An antibody Fv against a bacterial spore coat protein

The binder covers a largely helical surface of a bacterial spore coat protein, where leucines and valines form a greasy strip with lysines alongside. The effects described here come from structure prediction, poses and outcomes alike, and may not match real binding.

Target sequence: MTMQRFALHETMETHELLNLKTVNLLKSKLMQGVVFDQDLKQLLEKDVQQSLIDIQDLQRLLASTRTDKEGAEMNEQ

Starting design: VH: QVQLVESGPALVKPTQTLTLTCSFSGFSLSNPGNLVSWIRQPPGKALEWLALIIFDDMKLYSSSLKTRLTISKDTSKSQVVLTMTNMDPVDTATYYCARLRFDILLLPFYFDLWGRGTLVTVSS VL: QPVLTQPPSASGTPGQRVTISCSGSSSYMGSVSISWYQQVPGTAPKLLIYGNNQRPSGVPDRFSGSKSATSASLAISGLQSEDEADYYCAAEDSSGGSLIVFGGGTKLTVL

The two are predicted to dock like this:
Amino acid sequence: MTMQRFALHETMETHELLNLKTVNLLKSKLMQGVVFDQDLKQLLEKDVQQSLIDIQDLQRLLASTRTDKEGAEMNEQ
Amino acid sequence: QVQLVESGPALVKPTQTLTLTCSFSGFSLSNPGNLVSWIRQPPGKALEWLALIIFDDMKLYSSSLKTRLTISKDTSKSQVVLTMTNMDPVDTATYYCARLRFDILLLPFYFDLWGRGTLVTVSS
Amino acid sequence: QPVLTQPPSASGTPGQRVTISCSGSSSYMGSVSISWYQQVPGTAPKLLIYGNNQRPSGVPDRFSGSKSATSASLAISGLQSEDEADYYCAAEDSSGGSLIVFGGGTKLTVL
């Protein structure tokens, strides 16, 4: 397990990427519901599944990362 | 209070254009998980999805009705507007405005909030 | 032919358990999540179940949902006279013509 320290901009950029992936997931699901071509539907499904994995990874990264305003040093022991 | 309210009821003549306004409160379209949709129900028949709009003005329409439908929003007024051209007596139905939810944990779309509905009658 | 098929009617007596089915092809049912809506005559639909088996806040736990390879079921235990309504299943459309498709509805009569 690795505890990461982010600079403020890295935390903000990670949140921006999470938002982008979430919106792309929504749009891929919406498009999947209105396209007729079965091959395109399958490509959209692959995109949905990969985006979900990416979102989960980004959420885990944010949950395991201390940011910014901590400034405090971690105590050994 | 979280709600949606459709304008109307309406009586239109065949070939006329229907315009319906959905006024909503208690939630924002700026949240990508809130989508506003129109659904209709002919008397004694099943529900039929018509259209939706999301936060960034992406719009989707039922393919069978796409050439007749236009959906738009006015975020400052918390309103969504549906326009349907060339109305016909078969379009007589109760029209509902509803919130469609998108939840990344479950991936399904579902309508968690419905307006009371508005009757649209197309006279022959 | 309809994407989601429901029996047109169902009935039960107060206190009984009834189930309402929602059927589709195995490939379709395996790829979608089912939601269920109650519509009391003269009123708007109300969400009962989403994600096959999830109950939103405010829906009694006597309503439950399940899904198998070819069908989904809404179960109502402890049937009450107020449960007399039309019930619709819904899911994402696999054909691409409509984002959401609804079943034809089941009229539940409480005897």

Binder residues carry H: for the heavy chain or L: for the light chain, numbered sequentially along each chain. Residues without a prefix belong to the target.

In the starting model, target L30 is surrounded by H:L35 from CDR-H1, H:L52, H:I54, H:M58 and H:L60 from CDR-H2, H:F109 from CDR-H3 and L:L99 from CDR-L3. H:P32 and H:F55 meet V23, while H:F102, H:I104 and H:L107 gather around L25. H:D56 forms a salt bridge with K27, as L:E92 does with K29. This design is the first running best.

The first variant, H:L60M/H:L107F/L:G96R, is inferior by the score. Methionine preserves the contacts of H:L60 with L30 and V34, but phenylalanine gives up those of H:L107 with L25 and L52, and the arginine finds no steady partner. H:L35 also slips off L30. The larger side chains may fit poorly, though their separate effects are unknown.

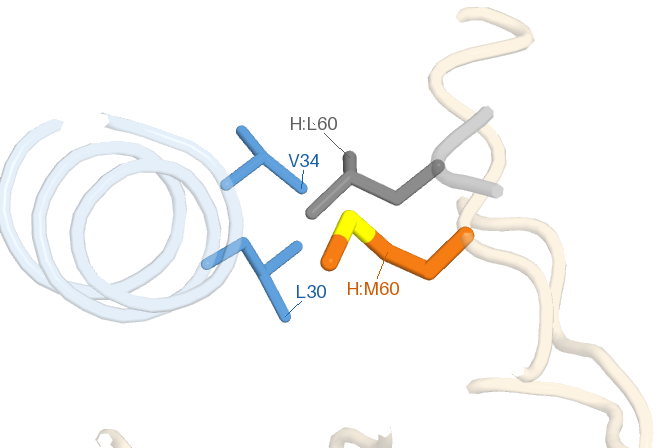
H:L60M beside target L30 and V34, with the old side chain gray, the new one orange and target residues blue. The close-ups each come from a single predicted structure, whose polar contacts are dashed; the text counts only contacts that most of the models share.

H:D56Q/H:F109E/L:L99V is predicted to be very harmful, and the binder can no longer be placed reliably. Glutamine removes the charge that paired with K27, while glutamate replaces a ring lying against L26, K29 and L30. Burying a carboxylate between leucines would be costly, even with a lysine nearby.

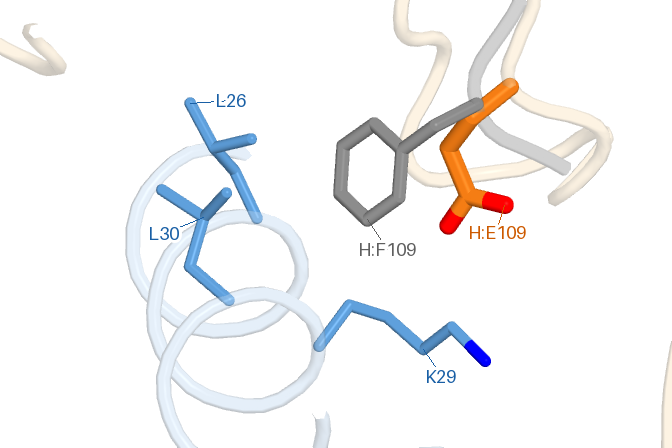
H:F109E with target L26, K29 and L30, the variant laid onto the earlier design's pose.

H:L107F/L:D93E/L:G96I is expected to hurt. Phenylalanine again fails to hold L25 and L52, now with different companions, which suggests that leucine's shape suits this site better. L:E93 grazes G33 just as the aspartate did, and L:I96 loses the glycine's faint contacts.

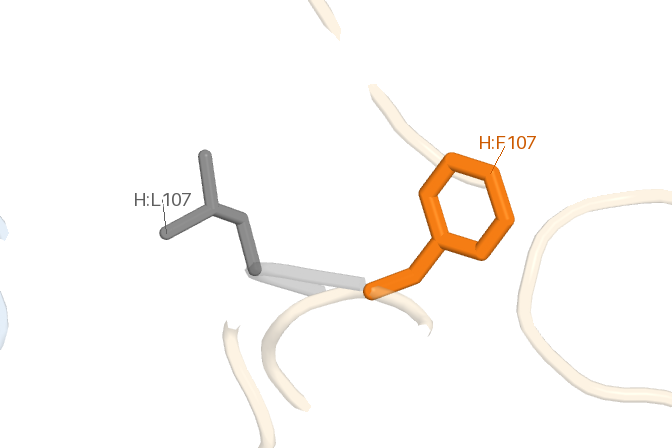
H:L107F, with the old binder laid onto the new pose and no target residue close enough to draw.

H:G33L/H:L105P/L:S94G is expected to enhance affinity, and all three substitutions enter the running best. The new CDR-H1 leucine reaches T22, which glycine did not. Proline brushes L52 and Q56 and may stiffen CDR-H3. L:G94 keeps the hydrogen bond to K41, since that bond uses the backbone. Added nonpolar contact is a plausible reason for the gain, but no substitution is tested alone.

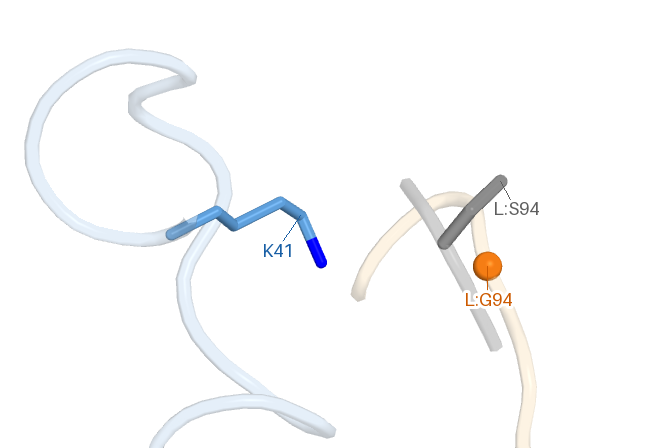
L:S94G beside target K41.

Next comes H:I54L/L:G96Y/L:G97R, which is inferior to the new running best by the score. H:L54 still meets K27 and L30, and the tyrosine gains contact with V34 and F36, while the arginine holds nothing steadily. Elsewhere, H:L35 leaves L30, H:L107 leaves L52 and framework residue H:S63 leaves F36. A gain at the rim seems not to repay these losses.

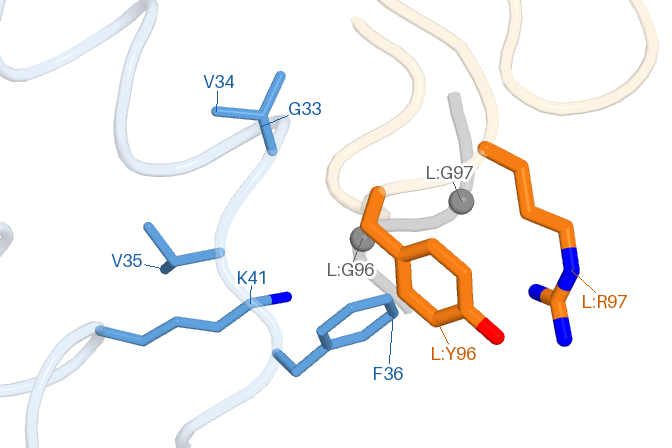
L:G96Y/L:G97R near target G33, V34, V35, F36 and K41.

H:M58E/H:P105L/L:G94L is expected to reduce affinity. Glutamate makes a salt bridge with K27 but surrenders the methionine's nonpolar contacts with K27, L30 and M31. That looks like a poor trade, perhaps because H:D56 already offers the lysine a charge. The restored H:L105 only skims the target, and L:L94 retains the backbone bond to K41.

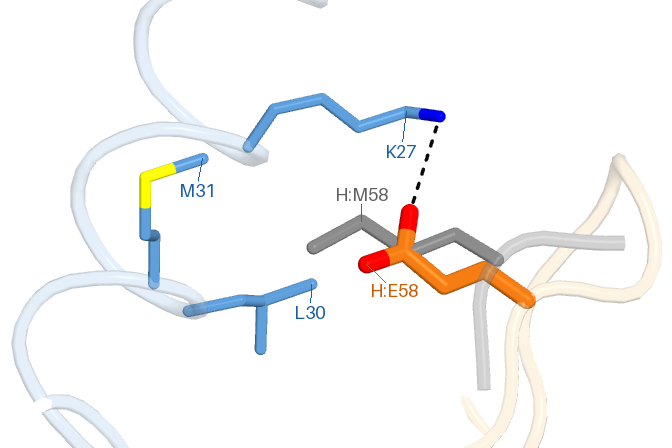
H:M58E with target K27, L30 and M31.

H:F55L/H:I104P/L:S95R is expected to hurt badly. The shorter H:L55 loses V23. Where H:I104 spanned T22, L25 and I55, proline holds only L25, and it may also distort the loop. The arginine loses the serine's slight contact with F36 and K41. Two heavy-chain loops thus loosen their hold together.

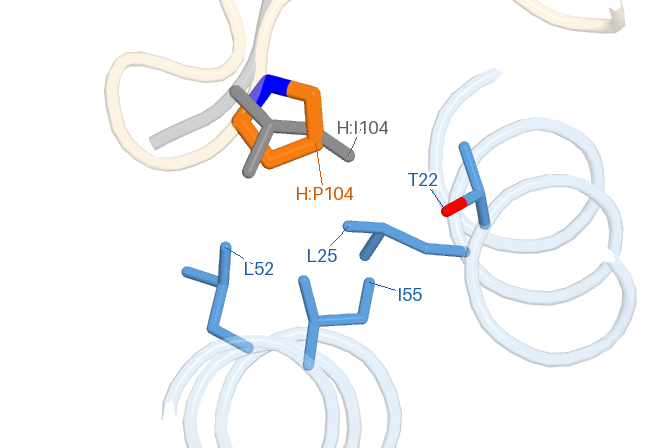
H:I104P among target T22, L25, L52 and I55.

The variant H:L52K/H:D56I/L:G94D is far inferior by the score and yields no dependable pose. Isoleucine cannot form the salt bridge with K27, and lysine brings a charge to a position at the edge of L30. Either could upset CDR-H2, but without a pose the explanation remains tentative.

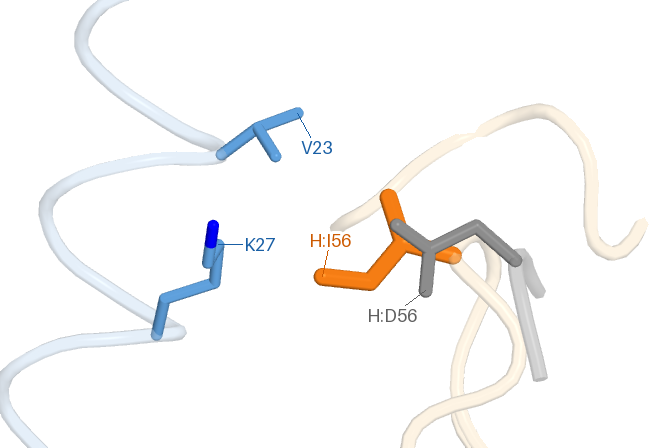
H:D56I near target V23 and K27.

H:L60D/H:F109Y/L:S98Y is predicted to be severely harmful, again leaving the complex uncertain. Aspartate replaces a leucine that covered L30 and V34, and H:Y109 adds a hydroxyl to the ring against L26, K29 and L30. Both introduce polar groups into greasy surroundings. L:Y98 adds bulk where serine only skirted G33.

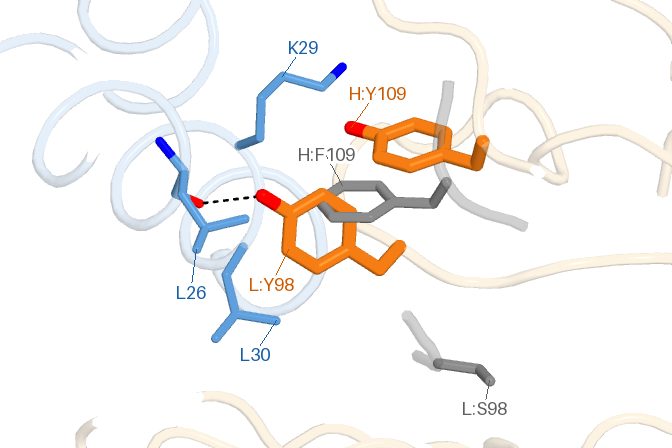
H:F109Y/L:S98Y with target L26, K29 and L30.

With H:F55I/L:G94I/L:S98D, affinity is expected to fall. H:I55 hardly reaches V23, so, as with leucine, a smaller side chain seems a poor stand-in for the ring. The light-chain positions keep their contacts with K41 and G33. H:I54 picks up L26, but H:I104 loses T22 and H:L107 loses L25, suggesting a shift that costs CDR-H3 some of its grip.

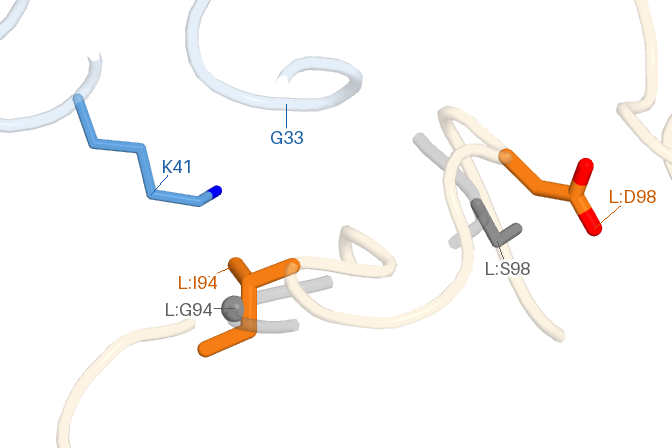
L:G94I/L:S98D near target G33 and K41.

H:F55L/H:L107R/H:F109S is expected to reduce affinity sharply, and no trustworthy pose emerges. The rings that met V23 and the L26, K29 and L30 patch are both gone. Arginine also puts a positive charge where leucine lay against L25, K29 and L52. So much nonpolar surface changes that no single cause can be picked out.

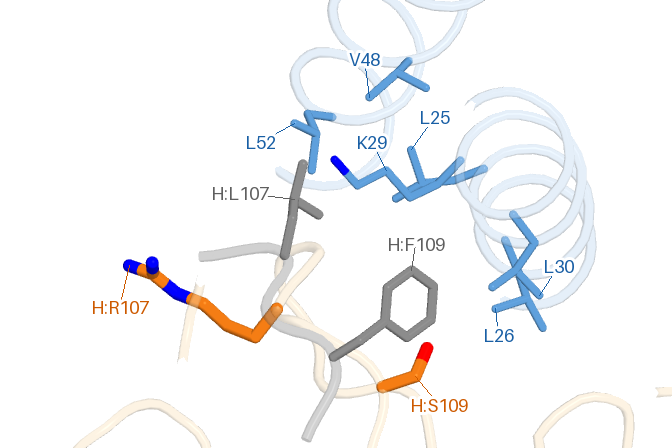
H:L107R/H:F109S with target L25, L26, K29, L30, V48 and L52.

H:L52T/H:F102N/H:P105S is predicted to be harmful. H:F102 lay across L25, L26 and K29, whereas asparagine keeps only L26, and H:I104 loses L25 as well. Threonine and serine drop the marginal contacts of their predecessors. Small polar side chains appear to leave this hydrophobic face poorly covered.

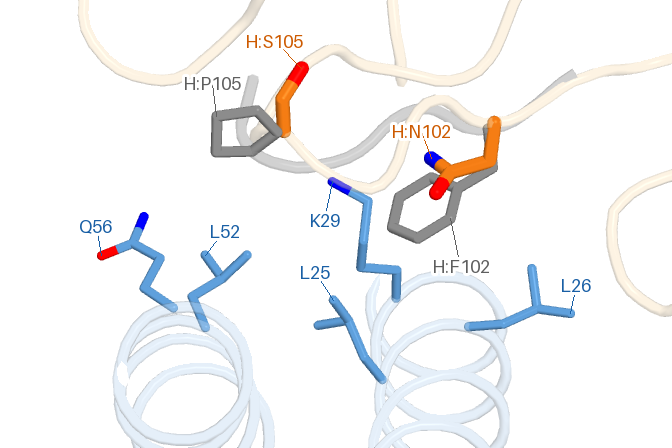
H:F102N/H:P105S near target L25, L26, K29, L52 and Q56.

By the score, H:L33V/H:I54R/H:L60T is greatly inferior, and its placement is unresolved. Arginine replaces an isoleucine against K27 and L30, where it could repel the lysine and cover the leucine poorly. The other two substitutions shorten side chains that reached T22, and L30 and V34, respectively.

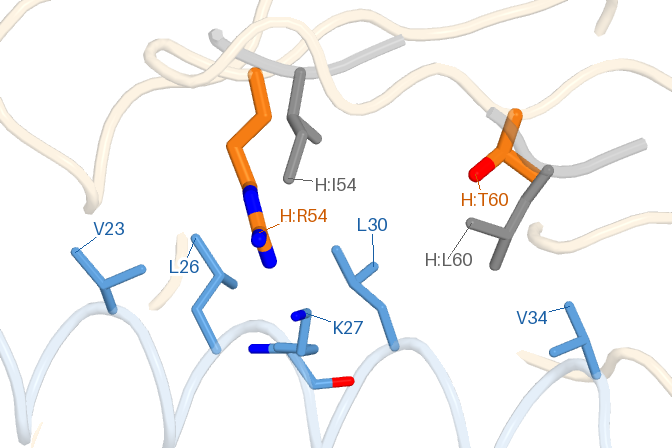
H:I54R/H:L60T with target V23, L26, K27, L30 and V34.

H:F102G/H:I104G/L:L99V is expected to hurt. The glycines strip away nearly all contact from two CDR-H3 positions, although L:V99 still meets L30. The loop seems to resettle, with H:L106 and H:L107 making backbone hydrogen bonds to K29 and H:L107 trading L52 for T22. Meanwhile H:I54 and H:M58 lose L30, and the new bonds apparently cannot compensate.

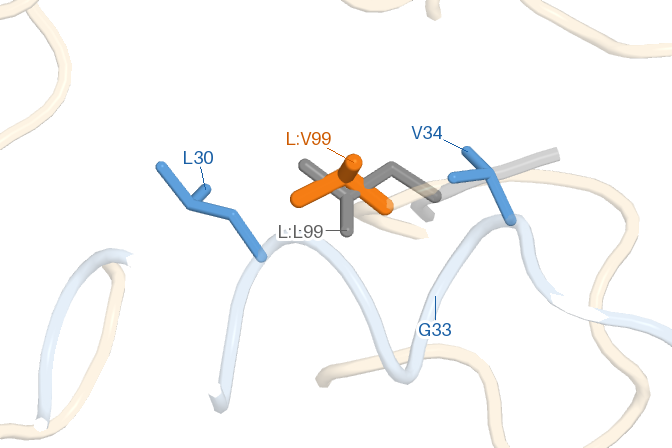
L:L99V beside target L30, G33 and V34.

H:V36I/H:P108V/L:S95G is expected to help, and these substitutions join the earlier three in the running best. Neither heavy-chain position touches the target steadily, before or after, and L:G95 merely grazes K41. Their own contacts therefore do not explain the gain. H:L107 now reaches V48, however, so the effect may be indirect, perhaps through a change in loop shape next door.

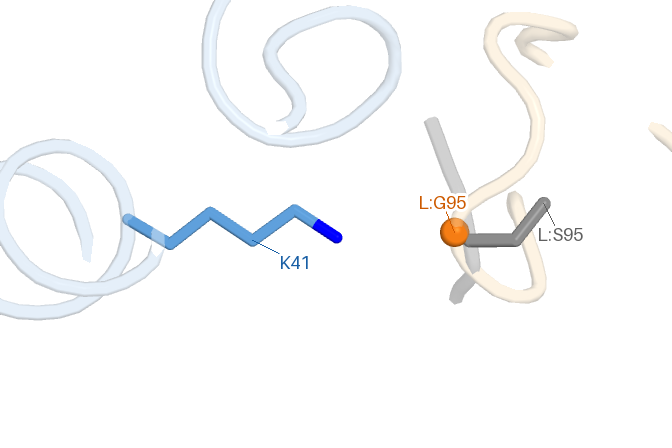
L:S95G near target K41.

H:L52G/H:D56N/L:S98A is predicted to be very harmful. Asparagine is close to aspartate in size but uncharged, and the salt bridge with K27 dwindles to a faint contact. Glycine abandons L30, and alanine loses the serine's light touch on G33 and V34. H:L35 also leaves L26 and H:I54 leaves K27, so the damage extends beyond the substituted positions.

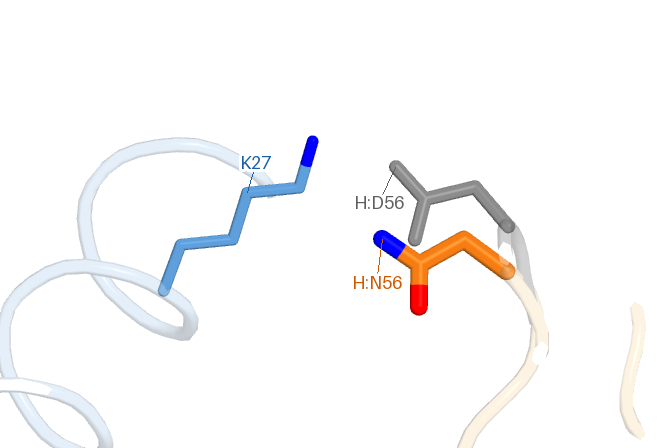
H:D56N beside target K27.

H:I54L/H:L107H/L:G95Q is inferior by the score. Histidine keeps L52 and makes a backbone hydrogen bond to K29, but loses L25 and V48. H:L54 retains its partners, and the glutamine only brushes the rim. Although H:W49 gains V34, H:M58 loses L30 and H:I104 loses L25. Again, a new hydrogen bond does not seem to replace lost nonpolar contact.

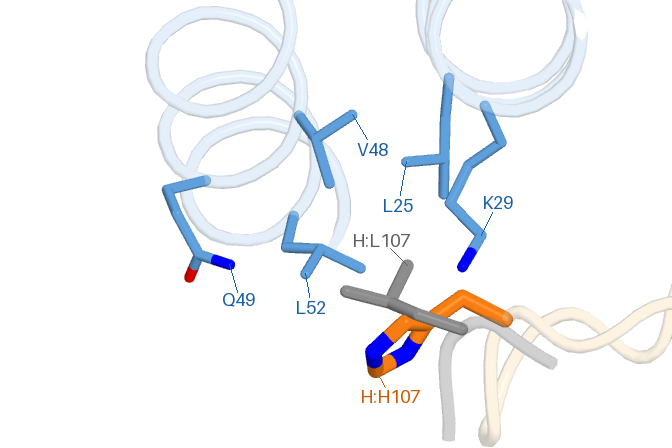
H:L107H with target L25, K29, V48, Q49 and L52.

H:I104V/H:Y110P/L:E92D is predicted to be harmless but no improvement, so the running best stands. Valine has a looser hold on T22 and L25, the shorter aspartate loses the salt bridge with K29, and position H:110 stays out of steady contact. H:L107 gains K29 and L:L99 gains G33, while H:I54 loses L30 and H:F109 loses L26. The contacts alone do not explain why this balances out.

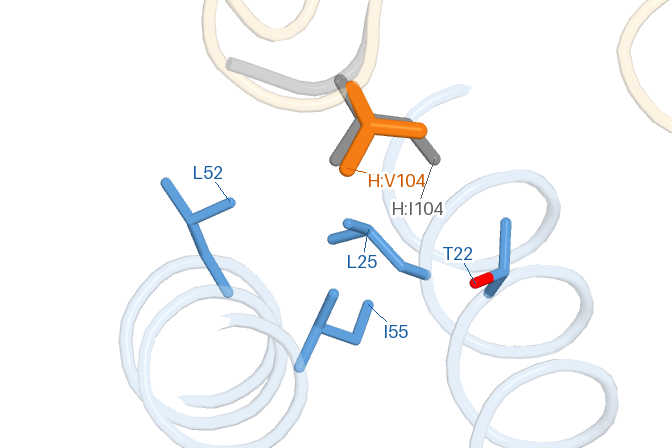
H:I104V among target T22, L25, L52 and I55.

The overall best is the starting design with H:G33L/H:V36I/H:L105P/H:P108V/L:S94G/L:S95G. It is far superior to the start by the score, and its predicted interface is moderately confident. The earlier contacts of H:L33 with T22 and L:G94 with K41 are not among its steady ones, so they should be viewed cautiously.

Final design: VH: QVQLVESGPALVKPTQTLTLTCSFSGFSLSNPLNLISWIRQPPGKALEWLALIIFDDMKLYSSSLKTRLTISKDTSKSQVVLTMTNMDPVDTATYYCARLRFDIPLLVFYFDLWGRGTLVTVSS VL: QPVLTQPPSASGTPGQRVTISCSGSSSYMGSVSISWYQQVPGTAPKLLIYGNNQRPSGVPDRFSGSKSATSASLAISGLQSEDEADYYCAAEDGGGGSLIVFGGGTKLTVL

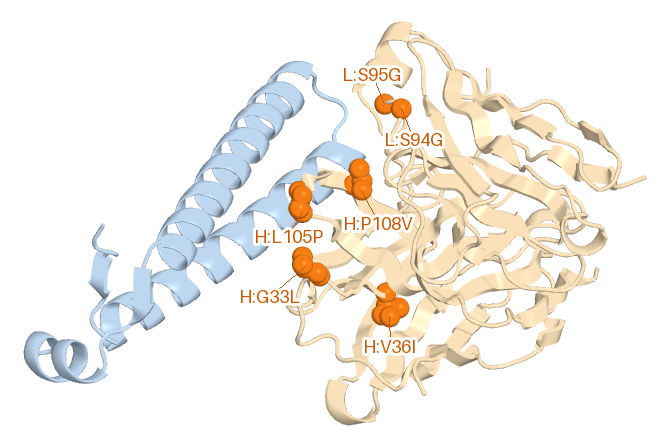
The final complex, with the target pale blue, the binder pale orange and side chains that differ from the start as orange spheres.

The predictions favor a binder that keeps continuous nonpolar cover over target V23, L25, L26 and L30. Around L30, that means aliphatic side chains at H:L35, H:L52, H:I54, H:M58, H:L60 and L:L99. It also means phenylalanines at H:F55, H:F102 and H:F109, a branched hydrophobic residue at H:I104, and leucine at H:L107 to reach L25, V48 and L52. An acid at H:D56 facing K27 is favored, since every variant lacking it fares far worse, whereas the bridge from L:E92 to K29 appears more dispensable.

The modelled gains come from the periphery and from positions that may shape the loops, with the central side chains left intact. The predictions disfavor charged, polar or much smaller residues in that center, rings at H:107, and added bulk at L:95 to L:98. Because every substitution comes with others, these are patterns across variants rather than isolated effects.